The target was a nucleotidyltransferase domain-containing protein from Cyanophyceae: MNSSQLKPILQKLKQSLFGLYQDKLEAIILYGSQARGDAKEFSDIDILVILKRQINPYQEIDKTSNIIYEICQEYDVLISRHFISAENFETTNTPFIHNVKKEGIYL

The starting binder was a nanobody, numbered sequentially along its chain: EVQLVESGGGLVQPGGSLRLSCAASGFFFNLAEMHWVRQAPGKGLEWIGRIVGTRLKAYAPSLKSLVTISRDNSKNTLYLQMNSLRAEDTATYYCVRVEQVTRGDIEEHWGQGTTVTVSS

This is the structural model for those sequences.
């Protein structure tokens, strides 16, 4: 997906997540093939949502289900989302977090 | 229209401290990736650091112990706290909004700058 196709989707996603989380939202990071610029047809849009306080990731997935579904339907895309607290994002040393820090783009 | 207006510059003695402000308008400030950059007279641009959110910060290694970037989203204002100022910190200081979709698609919006002079 090129930048002109991706931009309106990411803007809608950003607006919707801010509408839900407001001041709890610390950042949103695009990562994976869309962030690298090597995405192929049918590549997911991979995002990491960083929230300011400790969270239960399963509850956050549930809270965002309608937002994500509506965007996926409107733009005919697939969105994969993960959640982490700002504290854990700064302190966690897993390969996943390390890779997101290297290739990710803050939205 | 995106606007960034820096303030708080001026004359300061070596060893002193100074806090610069950047008032932002015309965009969604709360999630914006914000940078501080400076240019000493007759020199190139020097990146100072950036902030995303309220605590996701990065700094130039040479400045990390001397500066702190913060923001107040309720006031749409970015801050740069500078400590232990030296003559070499004399520069025009700019705040910059960076918006990026891919690694090759970067948009920058610059303020007009505020001048800091460190002199005895």
């Amino acid at each position: 997906m090129n930048s002109s196709q991706l931009k309106p989707i990411l803007q809608k996603l950003k607006q919707s997540l801010f509408g839900l989380y407001q001041d709890k939202l610390e950042a949103i990071i695009l990562y994976g093939s869309q962030a690298r610029g090597d995405a192929k047809e049918f590549s997911d849009i991979d995002i990491l949502v960083i929230l300011k306080r400790q969270i239960n990731p399963y509850q956050e997935i549930d809270k965002t289900s309608n937002i994500i579904y509506e965007i996926c339907q409107e733009y005919d895309v697939l969105i994969s989302r993960h959640f982490i607290s700002a504290e854990n994002f700064e302190t966690t040393n897993t390969p996943f977090i390390h890779n997101v820090k290297k290739e990710g783009i803050y939205l | 229209e995106v606007q960034l207006v820096e303030s708080g510059g001026g004359l300061v003695q070596p060893g002193g401290s100074l806090r610069l402000s950047c008032a932002a308008s015309g965009f969604f400030f709360n999630l914006a990736e914000m940078h501080w950059v400076r240019q000493a007279p007759g020199k190139g641009l020097e990146w100072i650091g950036r902030i995303v959110g309220t605590r996701l910060k990065a700094y130039a290694p040479s400045l990390k112990s001397l500066v702190t970037i913060s923001r107040d989203n309720s006031k749409n204002t970015l801050y740069l706290q500078m400590n232990s100022l030296r003559a070499e910190d004399t520069a025009t200081y700019y705040c910059v909004r960076v918006e990026q979709v891919t690694r090759g698609d970067i948009e920058e919006h610059w303020g007009q700058g505020t001048t800091v002079t460190v002199s005895s």

All structures and binding outcomes here are computed predictions, with no experimental measurements behind them.

The first design made R50N in the binder's CDR2, where Arg50 only grazed target Tyr106. The R50N variant was predicted to bind far worse and was dropped. It gave no reliable bound structure, and so faint an original contact did not explain the loss.

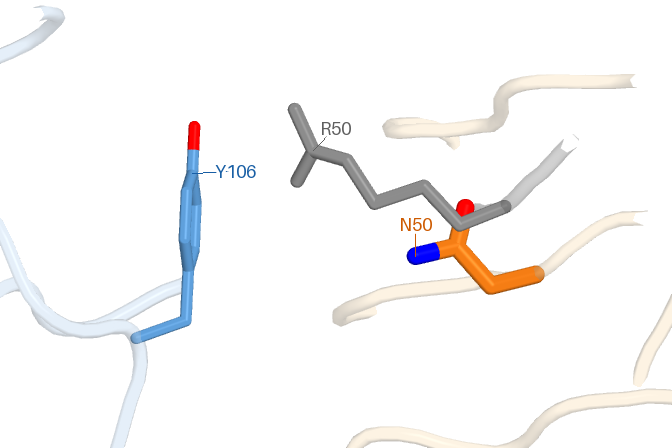
R50N beside target Tyr106, with the old side chain gray, the new one orange and target residues blue. The close-ups each come from a single predicted structure, whose polar contacts are dashed; the text counts only contacts that most of the models share.

T54Y replaced CDR2 Thr54, which hydrogen-bonded to target Glu26 through both backbone and side chain. The mutation was computed to be unfavorable for binding. The resulting complex was uncertain, but a tyrosine ring probably could not reproduce threonine's short polar contact.

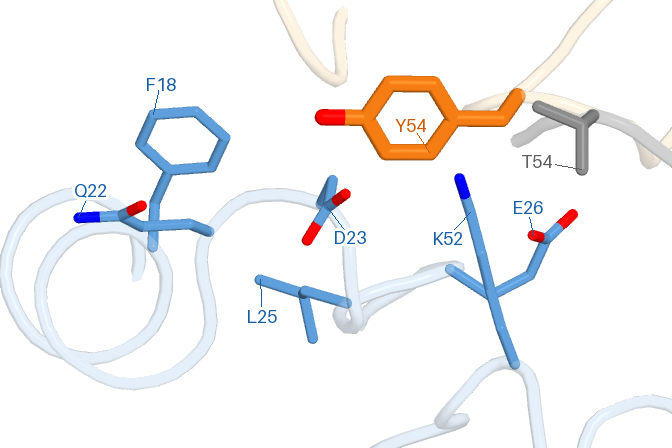
T54Y with target Phe18, Leu25, Glu26 and Lys52.

E33F+T102G changed CDR1 Glu33, which brushed target Tyr106, and CDR3 Thr102, which hydrogen-bonded to target Ser3. With both introduced, predicted affinity fell sharply, and no dependable binding mode emerged. Glycine lacks the hydroxyl for that bond, although either mutation could have been responsible.

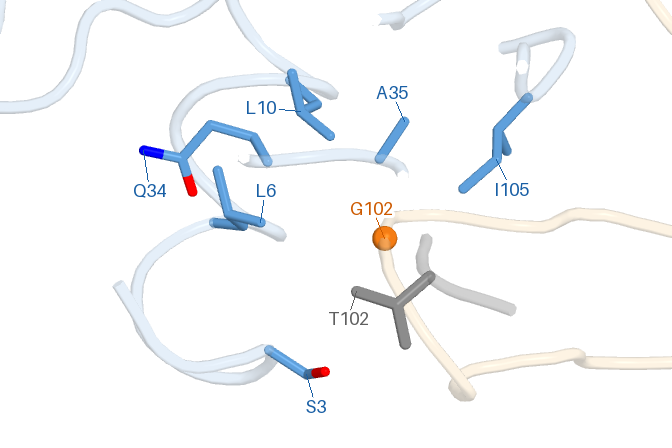
T102G with target Ser3, Leu6, Leu10 and Ile105.

T102R alone put a long, positive side chain in place of the threonine bonded to target Ser3. The modelled hold became far looser, with no trustworthy placement. This CDR3 position may need a small hydrogen-bonding residue, which neither arginine nor glycine supplies.

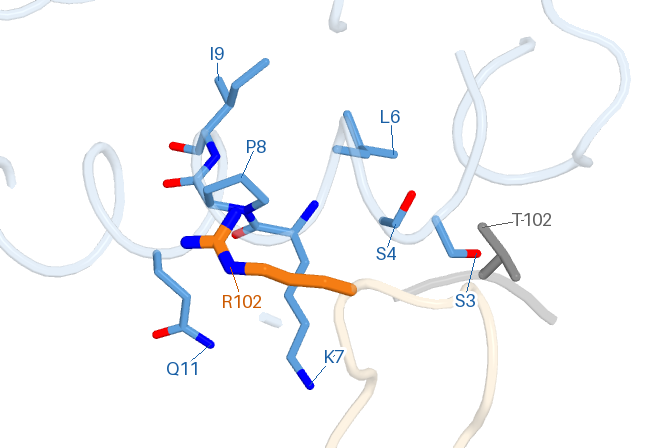
T102R overlaid on the earlier pose, near target Ser3, Leu6 and Lys7.

T54H put histidine in place of the CDR2 threonine bonded to target Glu26. The variant was predicted to bind far worse, leaving the starting nanobody as the best design so far. Its contacts were unresolved, but together with T54Y it suggested that rings fit poorly here.

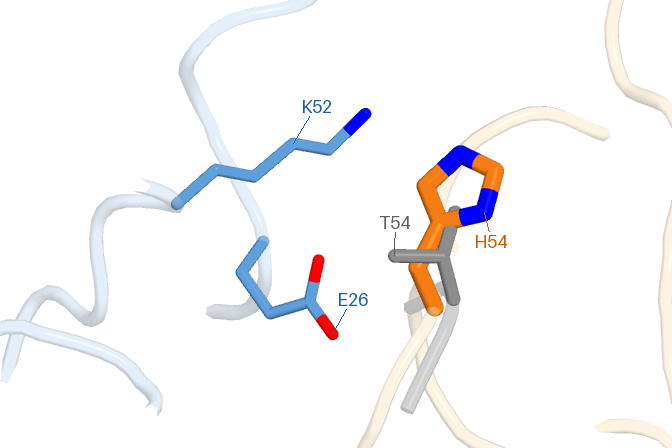
T54H overlaid on the earlier pose, near target Glu26 and Lys52.

F28L changed CDR1 Phe28, which rested against target Lys14 and Phe18. It was computed to be favorable for binding and was carried forward. Leu28 kept the contact with Phe18 but not Lys14. A smaller hydrophobic side chain may have fitted more easily against the target's aromatic ring.

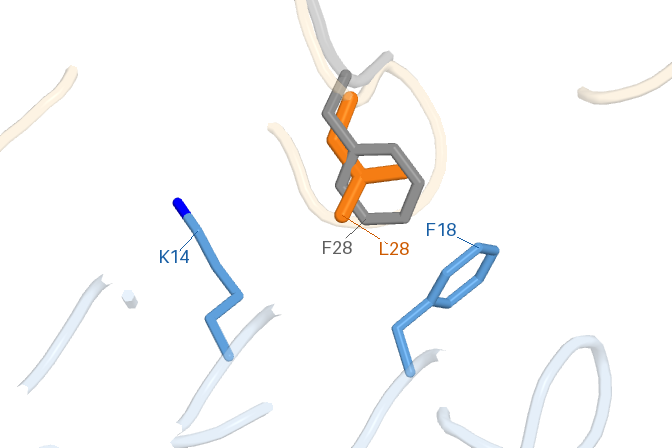
F28L with target Lys14 and Phe18.

On that background, G53K+L56K altered CDR2, where Gly53 skimmed target Glu26 and Leu56 lay against target Glu26, Glu90 and Tyr106. With the lysines introduced, predicted affinity fell steeply and no convincing complex formed. Nearby acids did not guarantee a gain from positive charge. Crowding at position 53 or lost hydrophobic packing at 56 could have outweighed any attraction.

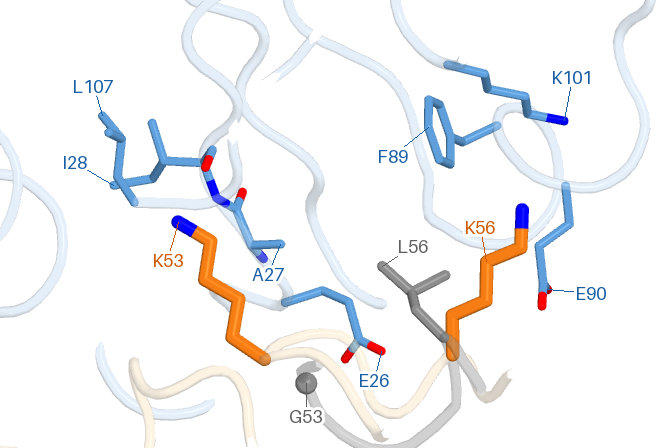
G53K+L56K overlaid on the earlier pose, near target Glu26, Phe89 and Glu90.

V101M lengthened CDR3 Val101, which leaned on target Lys7. The expected effect was a much looser hold, and the mutation was discarded. The binder could not be placed reliably, perhaps because methionine needed more room than compact valine.

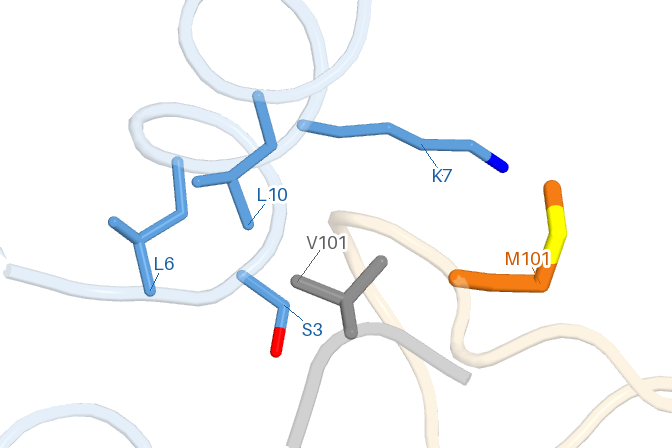
V101M overlaid on the earlier pose, near target Ser3, Leu6, Lys7 and Leu10.

L56Y replaced the CDR2 leucine touching target Glu26, Glu90 and Tyr106. This variant was predicted to bind far worse and was set aside. Without a dependable structure the cause remained uncertain, but a rigid, polar-tipped ring may not have fitted the space leucine occupied.

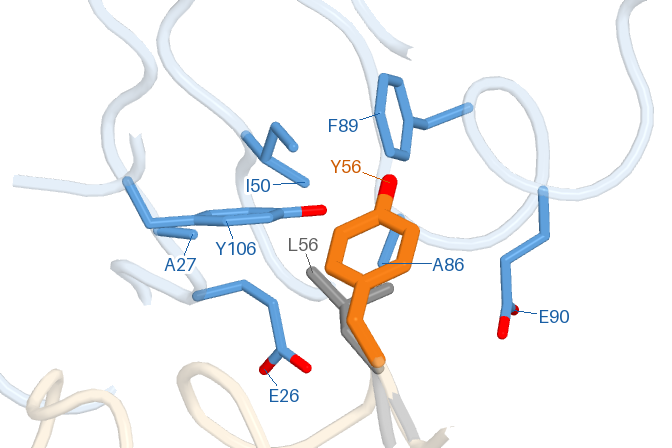
L56Y overlaid on the earlier pose, near target Glu26, Glu90 and Tyr106.

N30Y enlarged CDR1 Asn30, which sat against target Phe18. The mutation was computed to be unfavorable and was not kept. Yet Tyr30 packed against target Phe18 and Asp23, and hydrogen-bonded to target Lys52 and the backbone of Asp23 and Leu25. These added contacts did not explain the decline, a reminder that a busier interface need not be a better one.

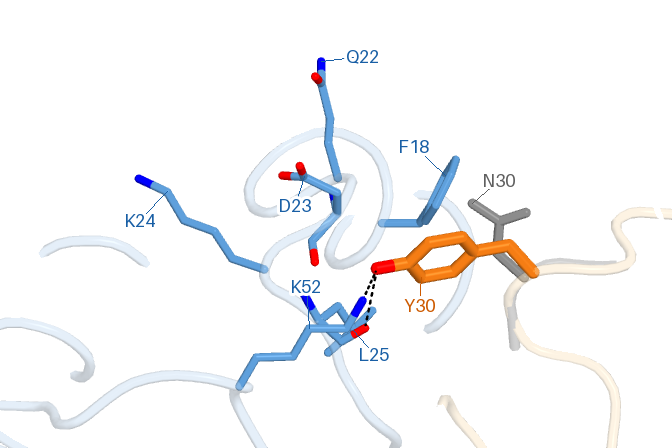
N30Y with target Phe18, Asp23, Leu25 and Lys52.

R55I changed CDR2 Arg55, which made a backbone hydrogen bond to target Glu26, touched target Ala86 and Glu87, and formed a salt bridge with target Glu90. With isoleucine introduced, predicted affinity rose, making F28L+R55I the best design so far.

Ile55 kept the backbone bond and packed against target Glu26, Lys52 and Ala86. Binder Thr54 switched its side-chain bond from Glu26 to Lys52, while binder Leu56 gained a backbone bond to Glu26 and contact with target Ile50. Closer seating of the loop probably outweighed the lost salt bridge, since such bridges often contribute little when exposed to water.

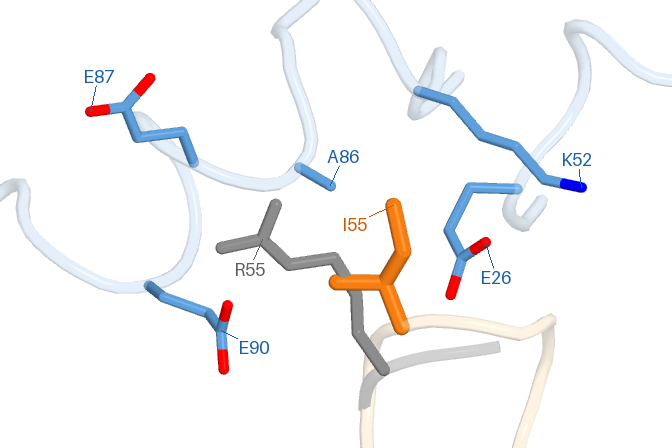
R55I with target Glu26, Lys52, Ala86, Glu87 and Glu90.

I55L exchanged that isoleucine, lying against target Glu26, Lys52 and Ala86, for its isomer. The modelled hold was about the same, so Ile55 stayed. Leu55 preserved the packing and backbone bond, suggesting that either aliphatic shape suited the site. Elsewhere, binder Glu107 lost its salt bridge to target Lys7 without an evident net cost.

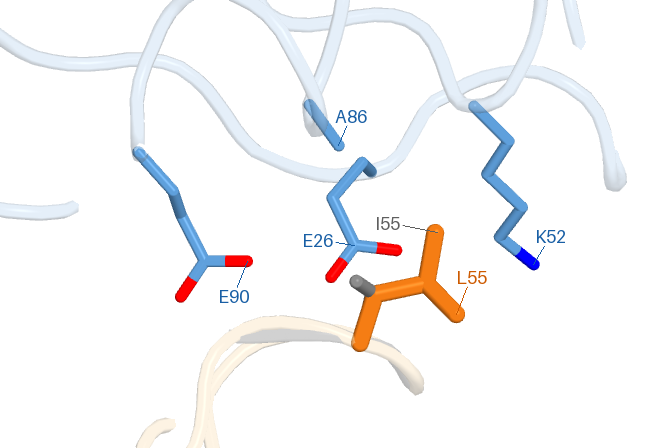
I55L with target Glu26, Lys52, Ala86 and Glu90.

R50Y revisited the CDR2 arginine at the edge of target Tyr106. The variant was predicted to bind far worse, gave no credible complex and was dropped. As asparagine had also fared badly, Arg50 may have supported the binder's own loop structure, a role its target contacts would not reveal.

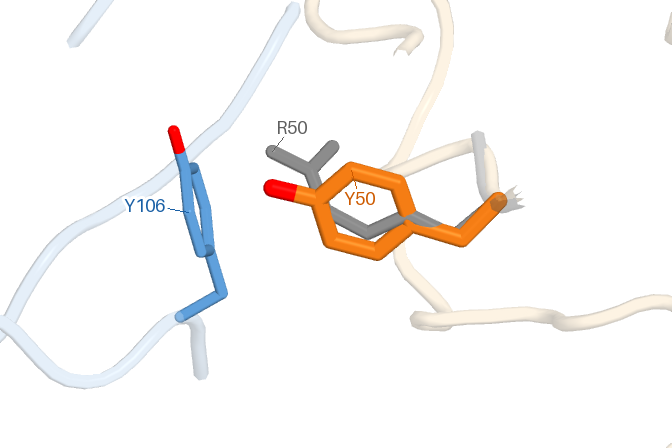
R50Y overlaid on the earlier pose, near target Tyr106.

E33N+G104R changed CDR1 Glu33, in marginal contact with target Tyr106, and CDR3 Gly104, which had no persistent target partner. The pair was computed to be favorable for binding and joined the best design so far. Asn33 still only brushed Tyr106, and Arg104 found no steady partner, so direct contacts did not explain the gain. A more positive charge or altered loop shape might have helped, but neither mutation could be credited alone.

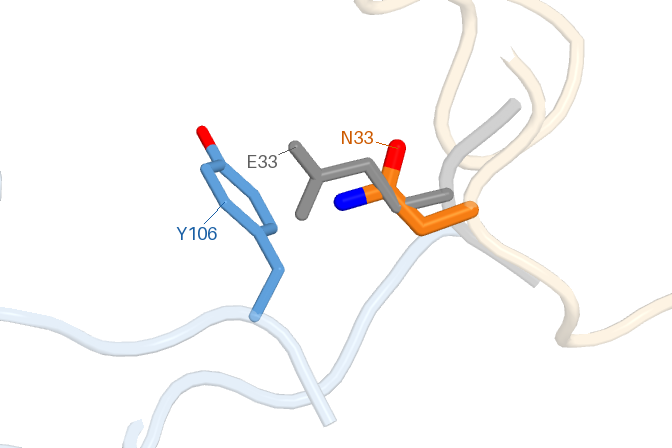
E33N with target Tyr106.

T54V+L56Y changed two CDR2 residues whose backbones bonded to target Glu26. Thr54 also touched and hydrogen-bonded to target Lys52, while Leu56 nestled among target Glu26, Ile50, Phe89 and Glu90. With both mutations introduced, predicted affinity fell greatly, and neither was kept.

The backbone bonds survived, Tyr56 added contact with target Tyr106, and binder Glu99 gained a salt bridge to target Lys7. However, Val54 no longer engaged Lys52, and binder Ile55 lost its packing against target Lys52 and Ala86. The missing hydroxyl or the larger ring may have unseated the loop, and L56Y alone had already been damaging on an earlier background.

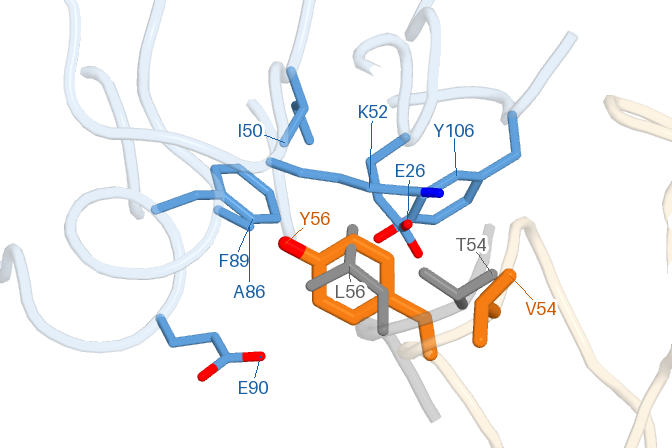
T54V+L56Y with target Glu26, Ile50, Lys52, Phe89, Glu90 and Tyr106.

G53E added an acidic side chain at CDR2 Gly53, which lightly touched target Glu26. The computed hold became far looser, with no reliable bound arrangement, so glycine stayed. Repulsion from Glu26 was possible, but a need for glycine's small size or flexibility would also fit the earlier design containing G53K.

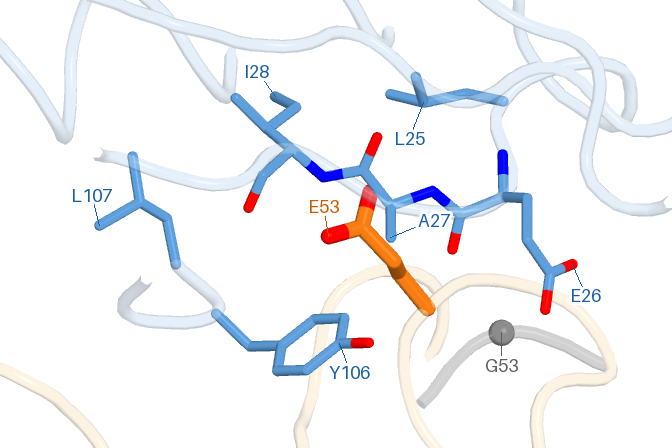
G53E overlaid on the earlier pose, near target Leu25, Glu26, Ala27 and Tyr106.

I55H replaced the CDR2 isoleucine resting against target Glu26, Lys52 and Ala86. The variant was predicted to bind far worse. His55 kept only its backbone bond and packing with Glu26. Binder Thr54 lost its bond to Lys52, binder Leu56 traded target Ile50 and Phe89 for Tyr106, and binder Arg97 came near the like charge of target Lys14. The flat, polar ring apparently could not seat the loop as isoleucine or leucine did.

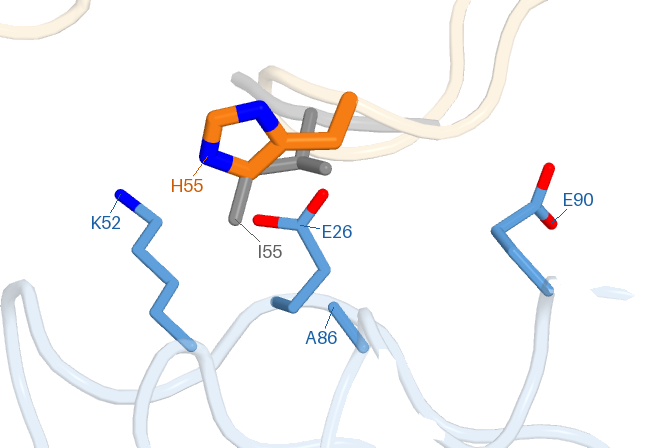
I55H with target Glu26, Lys52, Ala86 and Glu90.

The best design overall carried F28L+E33N+R55I+G104R and was predicted to bind far better than the start, with a confidently modelled interface: EVQLVESGGGLVQPGGSLRLSCAASGFLFNLANMHWVRQAPGKGLEWIGRIVGTILKAYAPSLKSLVTISRDNSKNTLYLQMNSLRAEDTATYYCVRVEQVTRRDIEEHWGQGTTVTVSS

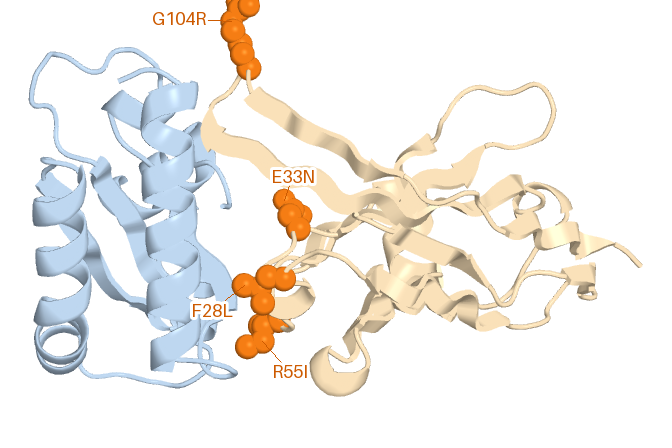
The final complex, with the target pale blue, the binder pale orange and the side chains of F28L+E33N+R55I+G104R as orange spheres.

Against this target, the predictions favored a CDR2 whose backbone at positions 54 to 56 bonded to target Glu26. Its preferred side chains were a small, polar Thr54 for target Lys52, an aliphatic isoleucine or leucine at 55, and Leu56 against target Ile50 and Phe89. In CDR1, Leu28, Asn30 and Leu31 gathered around target Phe18. In CDR3, compact Val101 met target Ser3, Leu6 and Lys7, Thr102 bonded to Ser3, and Glu107 paired with Lys7. Binder Asn33 and Arg104 were supported only as a pair.

The predictions argued against replacing binder Arg50 or Gly53, despite their slight contacts. They also disfavored rings at binder positions 30, 54, 55 and 56, and long side chains at 101 and 102. At the contact positions tested, modest side chains generally fared better than bulkier ones.